# Exploring a minibinder interface on ribonuclease VapC

A lysine at the end of a short helix is the landmark of this site on ribonuclease VapC. The starting design, a 65-residue minibinder with three helices, lays a long loop against this lysine while its first helix runs along the neighboring surface.

Target sequence: MFLLDTNVISEPKRVRPDAGVIAWLADQLLSDLHLSVITVGELRRGIVRLEPGRRRNDLDYWLSDLLLRYGERILPVDLEVTERWAALAESARKLGRISEMTDELIAATAHVHGLTLVTRNIRHFEHSGCRLLSPWSE

Starting binder sequence: RRLTRAERSALLRRLAEKAVDRRIEEAEELGIDDEDGSFAHDDVYDLLREEVRAHPFGPELMEYL

A model of the two together, with the target as the first chain:
């Protein structure tokens, strides 16, 4: 069971996607894949910064389809996630790490739900206590 | 006969590599720049589905796609 970060779920839409990521995604059951609402927000933000036009409209349709396919597997930032985030954020501060709140909330979501966090940037999350996986072939 | 899980995974990787190569060739022919995580018009999964459908083991692979 997996939680996908933003770079993983958006890779198929890149002009030059990593074949390892595409192959890994294709080998998974959709029912094993989850997203955070934070990832949805990041994807939406990337779309709204584009000029109105065909490219923006195409990405709007893509995100709408993504939301339908994932459905209830789009996980909220609820009380349990927020409380876990507080612990992760304080731990990062004590270690002197500079950490984005969005990354911390995603890690807290994975931790609360017992999911493996799938990310390109393993080192960003090494102190989160989550199981981590990178599908990049690098 | 049916594919083992290892054979399925290896085949999907090979077909995904082919789909990605086709995506990159199309981008080069059209002069599309991949600056700052630019997004393509289509999803590379459409190309992967085409590769799967053309393969002799396509029906078995479509169970996962």

All structures and outcomes here come from computation, and none from experiment.

The lysine is target K13, which hydrogen bonds to the backbone of binder A40 and H41. Beside it, binder V44 rests on a nonpolar patch formed by target P12, P17 and I22. Farther along, binder R8, S9 and L12 gather around target D27. Each trial is compared with the parent, meaning the best design so far, and all replacements are in the binder.

## Trial 1: I to Y at position 32, D to E at position 42

Predicted affinity is essentially unchanged, so the parent stays. In the binder's long loop, Y32 lies against target V15 as isoleucine does, and the larger ring finds no new partner. Binder E42 keeps the negative charge and, like aspartate, only grazes target P12 and K13.

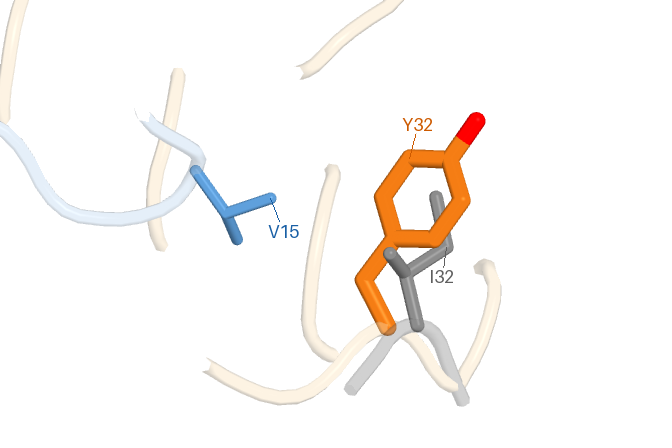
I to Y at position 32 beside target V15, with the old side chain gray, the new one orange and target residues blue. These views use one predicted model apiece and draw its polar contacts as dashes; a bond that most other predictions lack is treated as absent in the text.

## Trial 2: E to L at position 17, L to F at position 48

The pair ranks lower and is dropped. In the first helix, binder L17 keeps the contact with target A19, while F48 in the second helix reaches target A26 more fully than leucine. Elsewhere, binder R8 and L12 lose their contacts with target D27, including a salt bridge, which may outweigh the added packing.

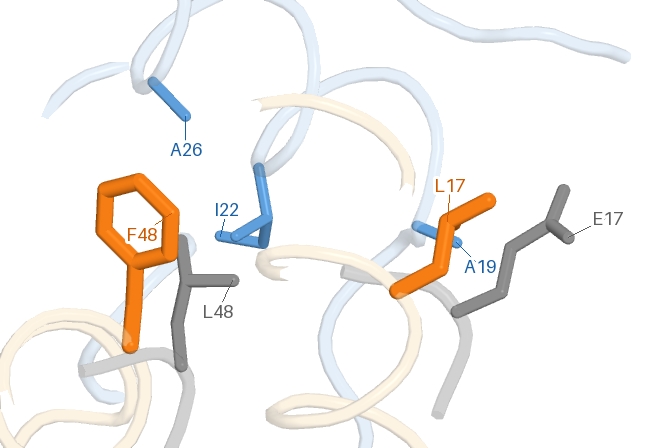
E to L at position 17 and L to F at position 48, with target A19, I22 and A26.

## Trial 3: A to I at position 27, F to D at position 39

The calculation disfavors this variant, and the parent stands. Binder I27, in the first helix, gains packing against target V15. In the loop, however, F39 lies against target S10, K13 and L59, whereas D39 has no stable partner. Binder D42 also comes near the like-charged target D58. Trading a nonpolar ring for a small acid plausibly unseats the loop.

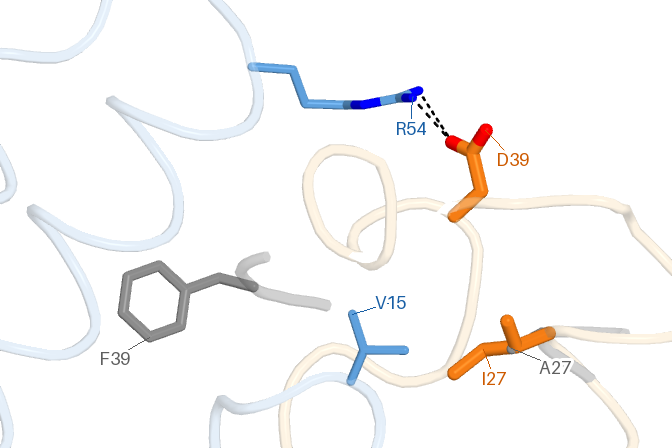
F to D at position 39 and A to I at position 27, with target V15 and R54 and the old binder laid onto the new pose.

## Trial 4: D to L at position 43, V to L at position 44

Predicted affinity falls, and neither replacement is kept. Binder L43 loses the contact that aspartate makes with target K13. At the start of the second helix, L44 still touches target I22 but gives up valine's packing on P12 and P17 and its backbone hydrogen bond with P12. Both side chains at position 44 are hydrophobic, so any problem there is probably one of shape.

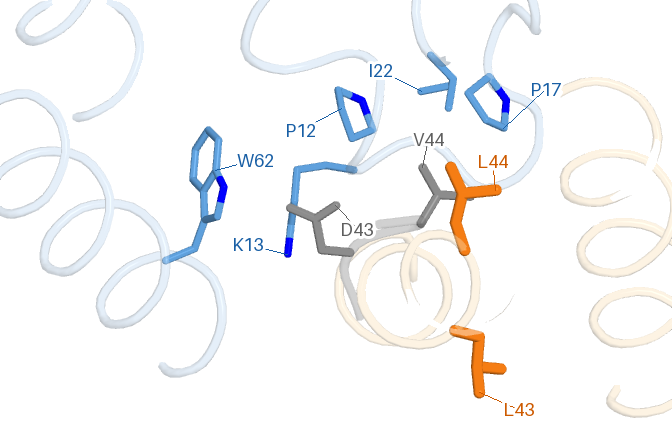
V to L at position 44 and D to L at position 43, with target P12, K13, P17, I22 and W62.

## Trial 5: S to R at position 9, Y to M at position 45

This variant ranks higher and becomes the parent. In the first helix, binder R9 turns a hydrogen bond with target D27 into a salt bridge. In the second, M45 retains packing on target P12 and A26 but loses tyrosine's contact with L25 and hydrogen bond to the A26 backbone. Binder L12 now also reaches target A26. The charge pair or the flexible methionine could account for the gain.

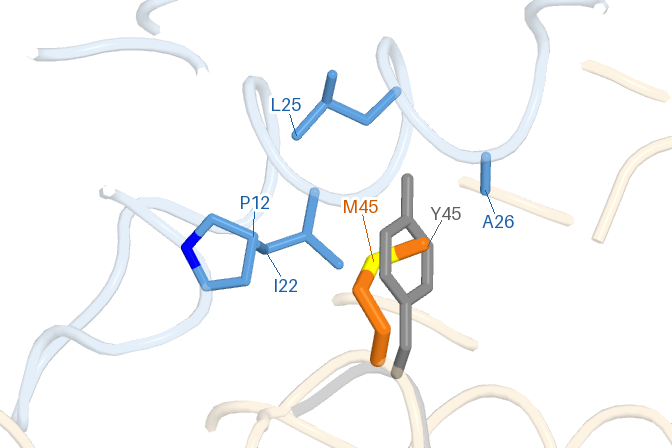
Y to M at position 45, with target P12, I22, L25 and A26.

## Trial 6: G to W at position 37, A to I at position 40

These loop replacements are predicted to diminish binding and are set aside. Binder G37 only brushes target R55, whereas W37 finds a partner in target L43. Meanwhile, binder I40 loses alanine's backbone hydrogen bonds with target K13. Side chains influence where the backbone can sit, so the added bulk may pull the loop out of place.

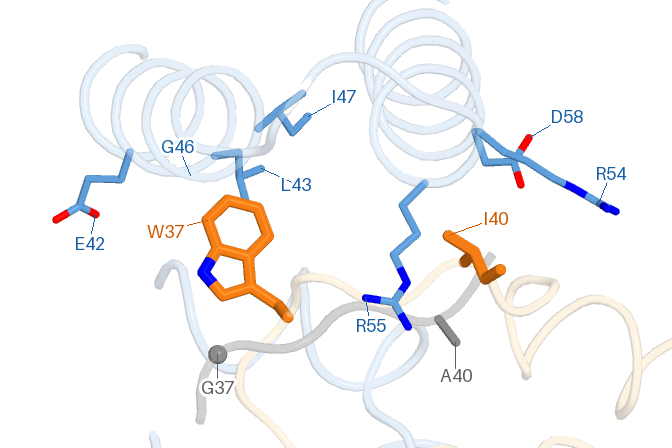
G to W at position 37 and A to I at position 40, with target residues including L43 and R55 and the old binder laid onto the new pose.

## Trial 7: A to I at position 40, V to R at position 44

Predicted affinity falls sharply, and the parent is retained. No reliable bound arrangement emerges, so the new contacts are unknown. In the parent, binder A40 and V44 bond to the backbone of target K13 and P12, respectively. A long, charged arginine seems ill suited to valine's nonpolar patch, though I40 may contribute too.

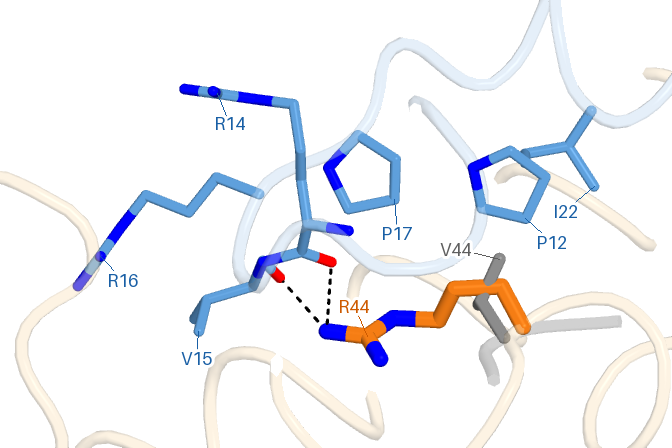
V to R at position 44, with target P12, R14, V15, R16, P17 and I22.

## Trial 8: V to I at position 20, A to G at position 40

The design ranks lower and is not carried forward. In the first helix, binder I20 covers target P17 and A19 just as valine does. Binder G40 loses the backbone bonds with target K13, and neighboring H41 loses its hydrogen bond to target D58. Glycine may leave the loop too flexible, so a smaller residue is not automatically a safe choice.

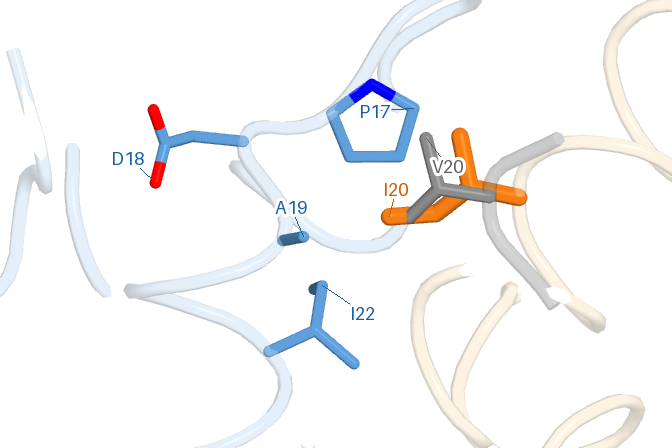
V to I at position 20, with target P17, D18, A19 and I22.

## Trial 9: V to K at position 20, Y to F at position 64

This pair is strongly disfavored by the calculation and is discarded. Binder K20 keeps target P17 but loses A19, while F64 in the third helix preserves the contact with target L29. The small contact change hardly explains so large a drop, although placing a charge against a nonpolar surface is a likely cost.

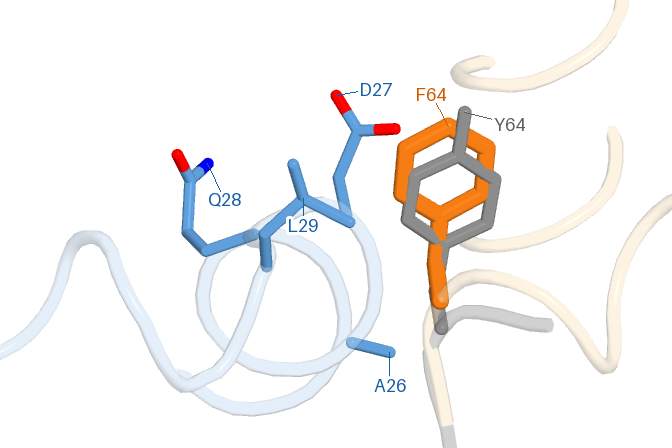
Y to F at position 64, with target A26, D27, Q28 and L29.

## Trial 10: L to K at position 12, I to Q at position 24

The variant ranks far lower, leaving the parent in place. Both positions lie in the first helix. Binder K12 exchanges leucine's packing for a hydrogen bond to the target A26 backbone and a salt bridge with target D27, but binder R8 loses its own bridge to that acid. Binder Q24 largely loses isoleucine's contact with target R16. The new polar bonds apparently cannot repay these losses.

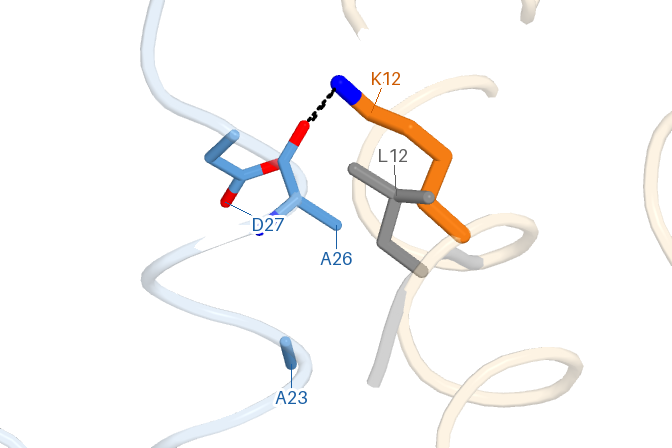
L to K at position 12, with target A23, A26 and D27.

## Trial 11: D to S at position 33, L to M at position 65

Predicted affinity rises, and both replacements enter the parent. Binder S33 lightly touches target V15, where aspartate has no stable contact, and the terminal M65 sits against target A26 as leucine does. The clearer changes are indirect: binder R23 gains a hydrogen bond to the target P12 backbone, and binder M45 reaches target L25. A subtle resettling of the interface may be responsible.

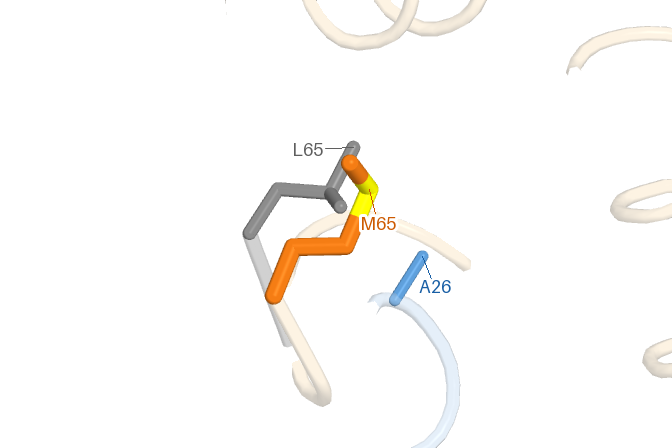
L to M at position 65, with target A26.

## Trial 12: R to Q at position 23, H to P at position 41

The calculation favors this pair, making it the new parent. In the first helix, binder Q23 preserves arginine's hydrogen bonds to the backbone of target P12 and R14, though it loses packing on V15. Binder P41 gives up a backbone bond to target K13. The contacts do not explain the gain. Removing positive charge near the target's basic loop could help, as could stiffening the binder's loop with proline.

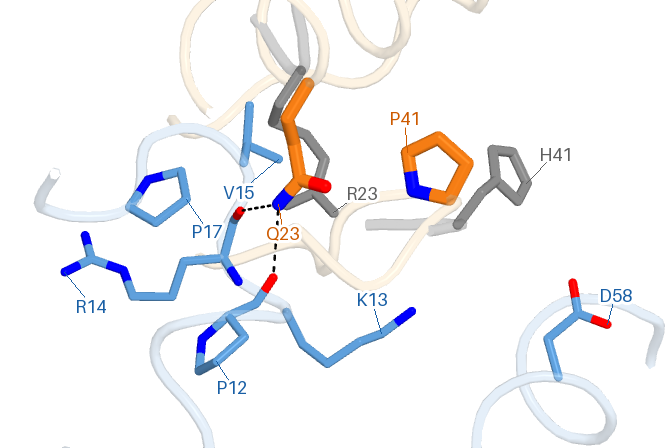
R to Q at position 23 and H to P at position 41, with target P12, K13, R14, V15, P17 and D58.

## Trial 13: R to S at position 9, D to G at position 42, H to T at position 55

Together these are predicted to boost binding, and all are kept. Binder G42 makes a backbone hydrogen bond to target K13, which aspartate only skims, while binder A40 loses part of its bonding to that lysine. Glycine may permit a more comfortable turn, although its effect is not isolated. Binder S9 returns to a hydrogen bond with target D27, and loop position 55 has no stable target contact before or after.

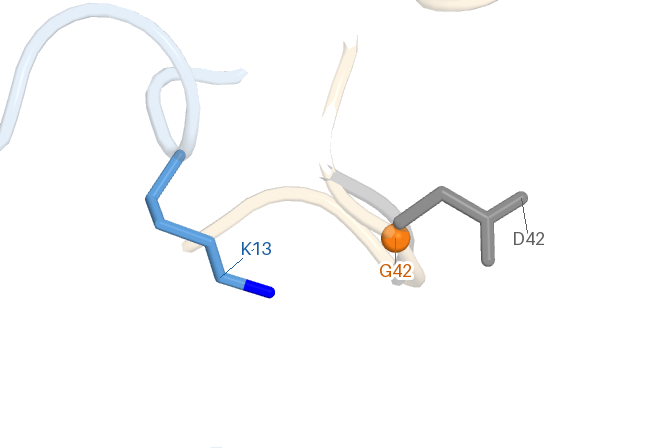
D to G at position 42, with target K13.

## Trial 14: A to Q at position 40, G to K at position 42

This design ranks lower and is dropped. Both loop positions lose their backbone bonds with target K13, and binder Q40 meets target R54 instead. Binder F39 also loses its packing on target K13 and L59. The longer side chains appear to displace the loop, consistent with the earlier losses when alanine 40 is replaced.

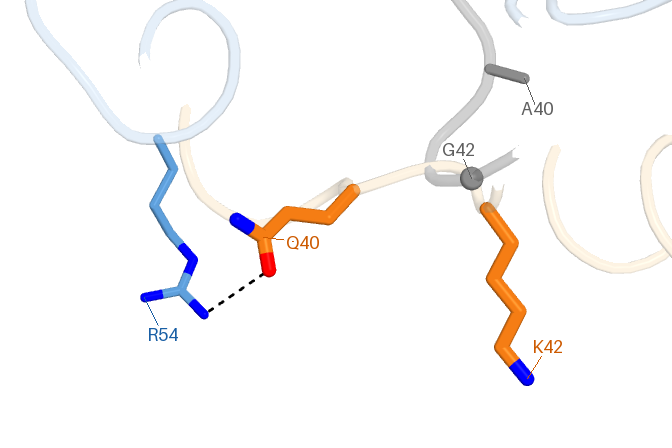
A to Q at position 40 and G to K at position 42, with target R54 and the old binder laid onto the new pose.

## Trial 15: L to E at position 12, R to Q at position 49

Predicted affinity falls steeply, so the parent stays. The variant cannot be placed on the target with confidence. Binder Q49, in the second helix, should relieve a repulsion with target R69, but E12 would put an acid beside target D27, where leucine supplies packing. That makes position 12 the likelier source of the loss.

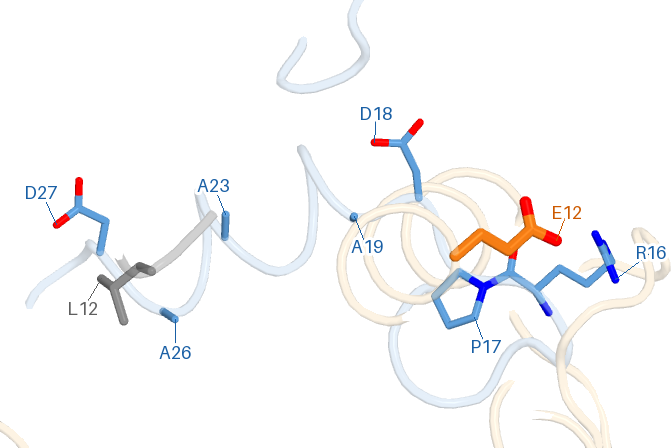
L to E at position 12, with the variant laid onto the earlier design's pose and target residues including A23, A26 and D27.

## Trial 16: L to V at position 12, S to H at position 33, M to L at position 45

The combination is disfavored by the calculation and is not kept. The shorter binder V12 touches target A23 instead of A26 and D27. Binder L45 holds target P12 but also loses A26, and H33, like serine, only brushes target V15. Uncovering target A26 is a plausible cost, suggesting that reach matters as well as hydrophobicity.

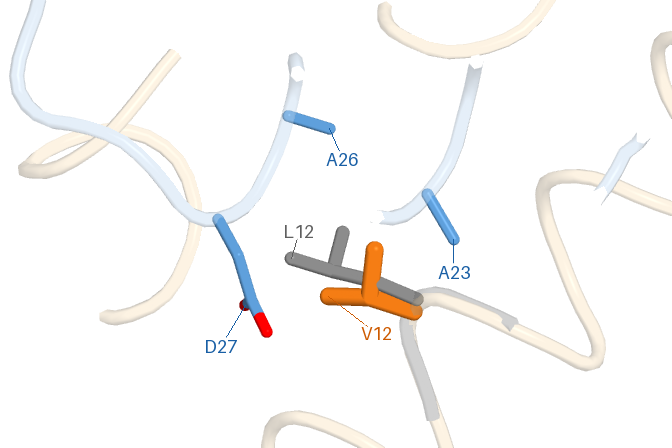
L to V at position 12, with target A23, A26 and D27.

## Trial 17: F to Y at position 39, Y to F at position 64

The variant ranks about level with the parent, which remains. Binder Y39 preserves the packing on target K13 and L59 and the backbone hydrogen bond to target R55. Binder F64 still lies along target D27, Q28 and L29. Neither position seems to depend on a ring hydroxyl.

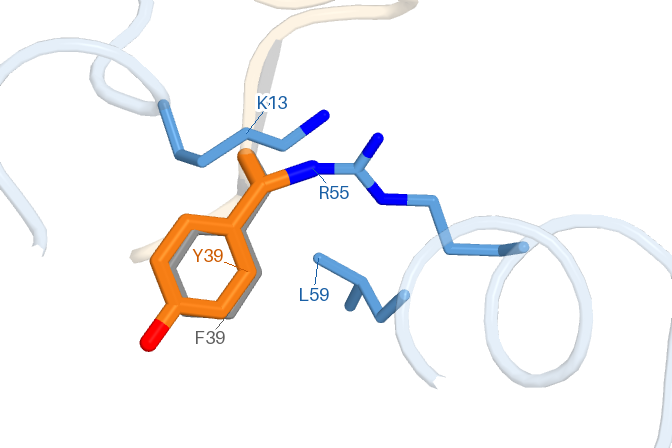
F to Y at position 39, with target K13, R55 and L59.

## Trial 18: S to V at position 38, F to Y at position 39

Predicted affinity holds steady, and neither replacement is adopted. In the loop, binder V38 stays at the fringe of target V15 and R55, like serine, and Y39 again reproduces phenylalanine's contacts. A new salt bridge between binder D34 and target R16 brings no evident net benefit.

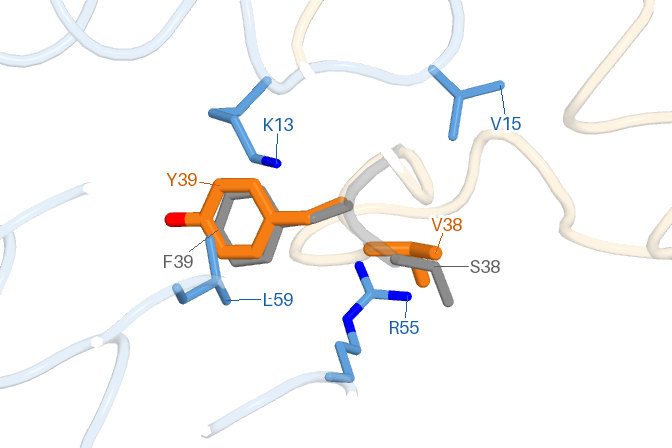
F to Y at position 39 and S to V at position 38, with target K13, V15, R55 and L59.

## Trial 19: S to R at position 9, F to P at position 39

The calculation shows no clear preference, so the parent is unchanged. Binder R9 only grazes target D27 this time, losing serine's hydrogen bond without forming a salt bridge. Binder P39 loses the contact with target K13 and the bond to R55, yet packs against R55 and L59. An aromatic ring therefore seems dispensable here if packing on target L59 survives.

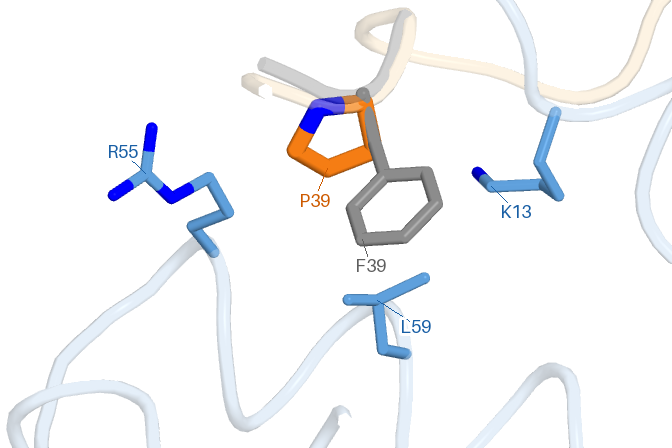
F to P at position 39, with target K13, R55 and L59.

## The final design

The best design is the parent established in trial 13. It ranks far higher than the start, and its interface is predicted with confidence. It carries Q23, S33, P41, G42, M45, T55 and M65, with position 9 back at serine.

Final binder sequence: RRLTRAERSALLRRLAEKAVDRQIEEAEELGISDEDGSFAPGDVMDLLREEVRATPFGPELMEYM

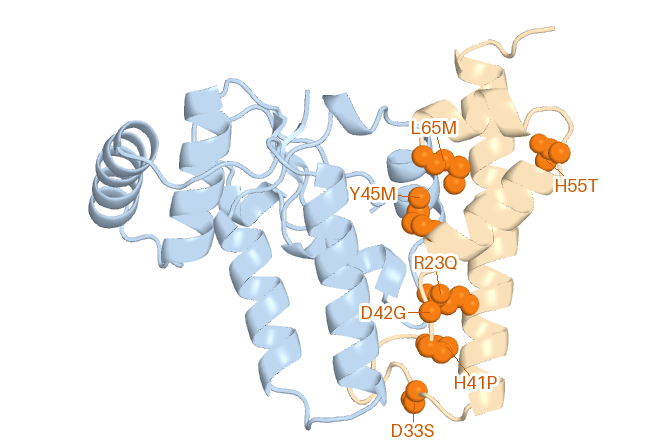
The whole final complex, with the target pale blue, the binder pale orange and side chains that differ from the start as orange spheres.

## What this target wants from a binder

The predictions favor a loop that presents its backbone to target K13, with alanine at binder position 40, proline at 41 and glycine at 42. Position 39 accepts phenylalanine, tyrosine or proline against target L59. Nearby, neutral glutamine at binder position 23 supplies hydrogen bonds to the backbone of target P12 and R14.

They also favor nonpolar side chains of the right size: binder V44 on target P12, P17 and I22, binder V20 on target P17 and A19, and binder L12, M45 and M65 around target A26. At the edge, binder R8 pairs with target D27, and either tyrosine or phenylalanine at position 64 covers target L29.

Because the replacements come in groups, individual preferences remain inferences. The calculations argue most strongly against charge at binder positions 12, 20 and 44. They also discourage an acid at 39, replacing alanine 40, and hydrophobic swaps that give up existing packing.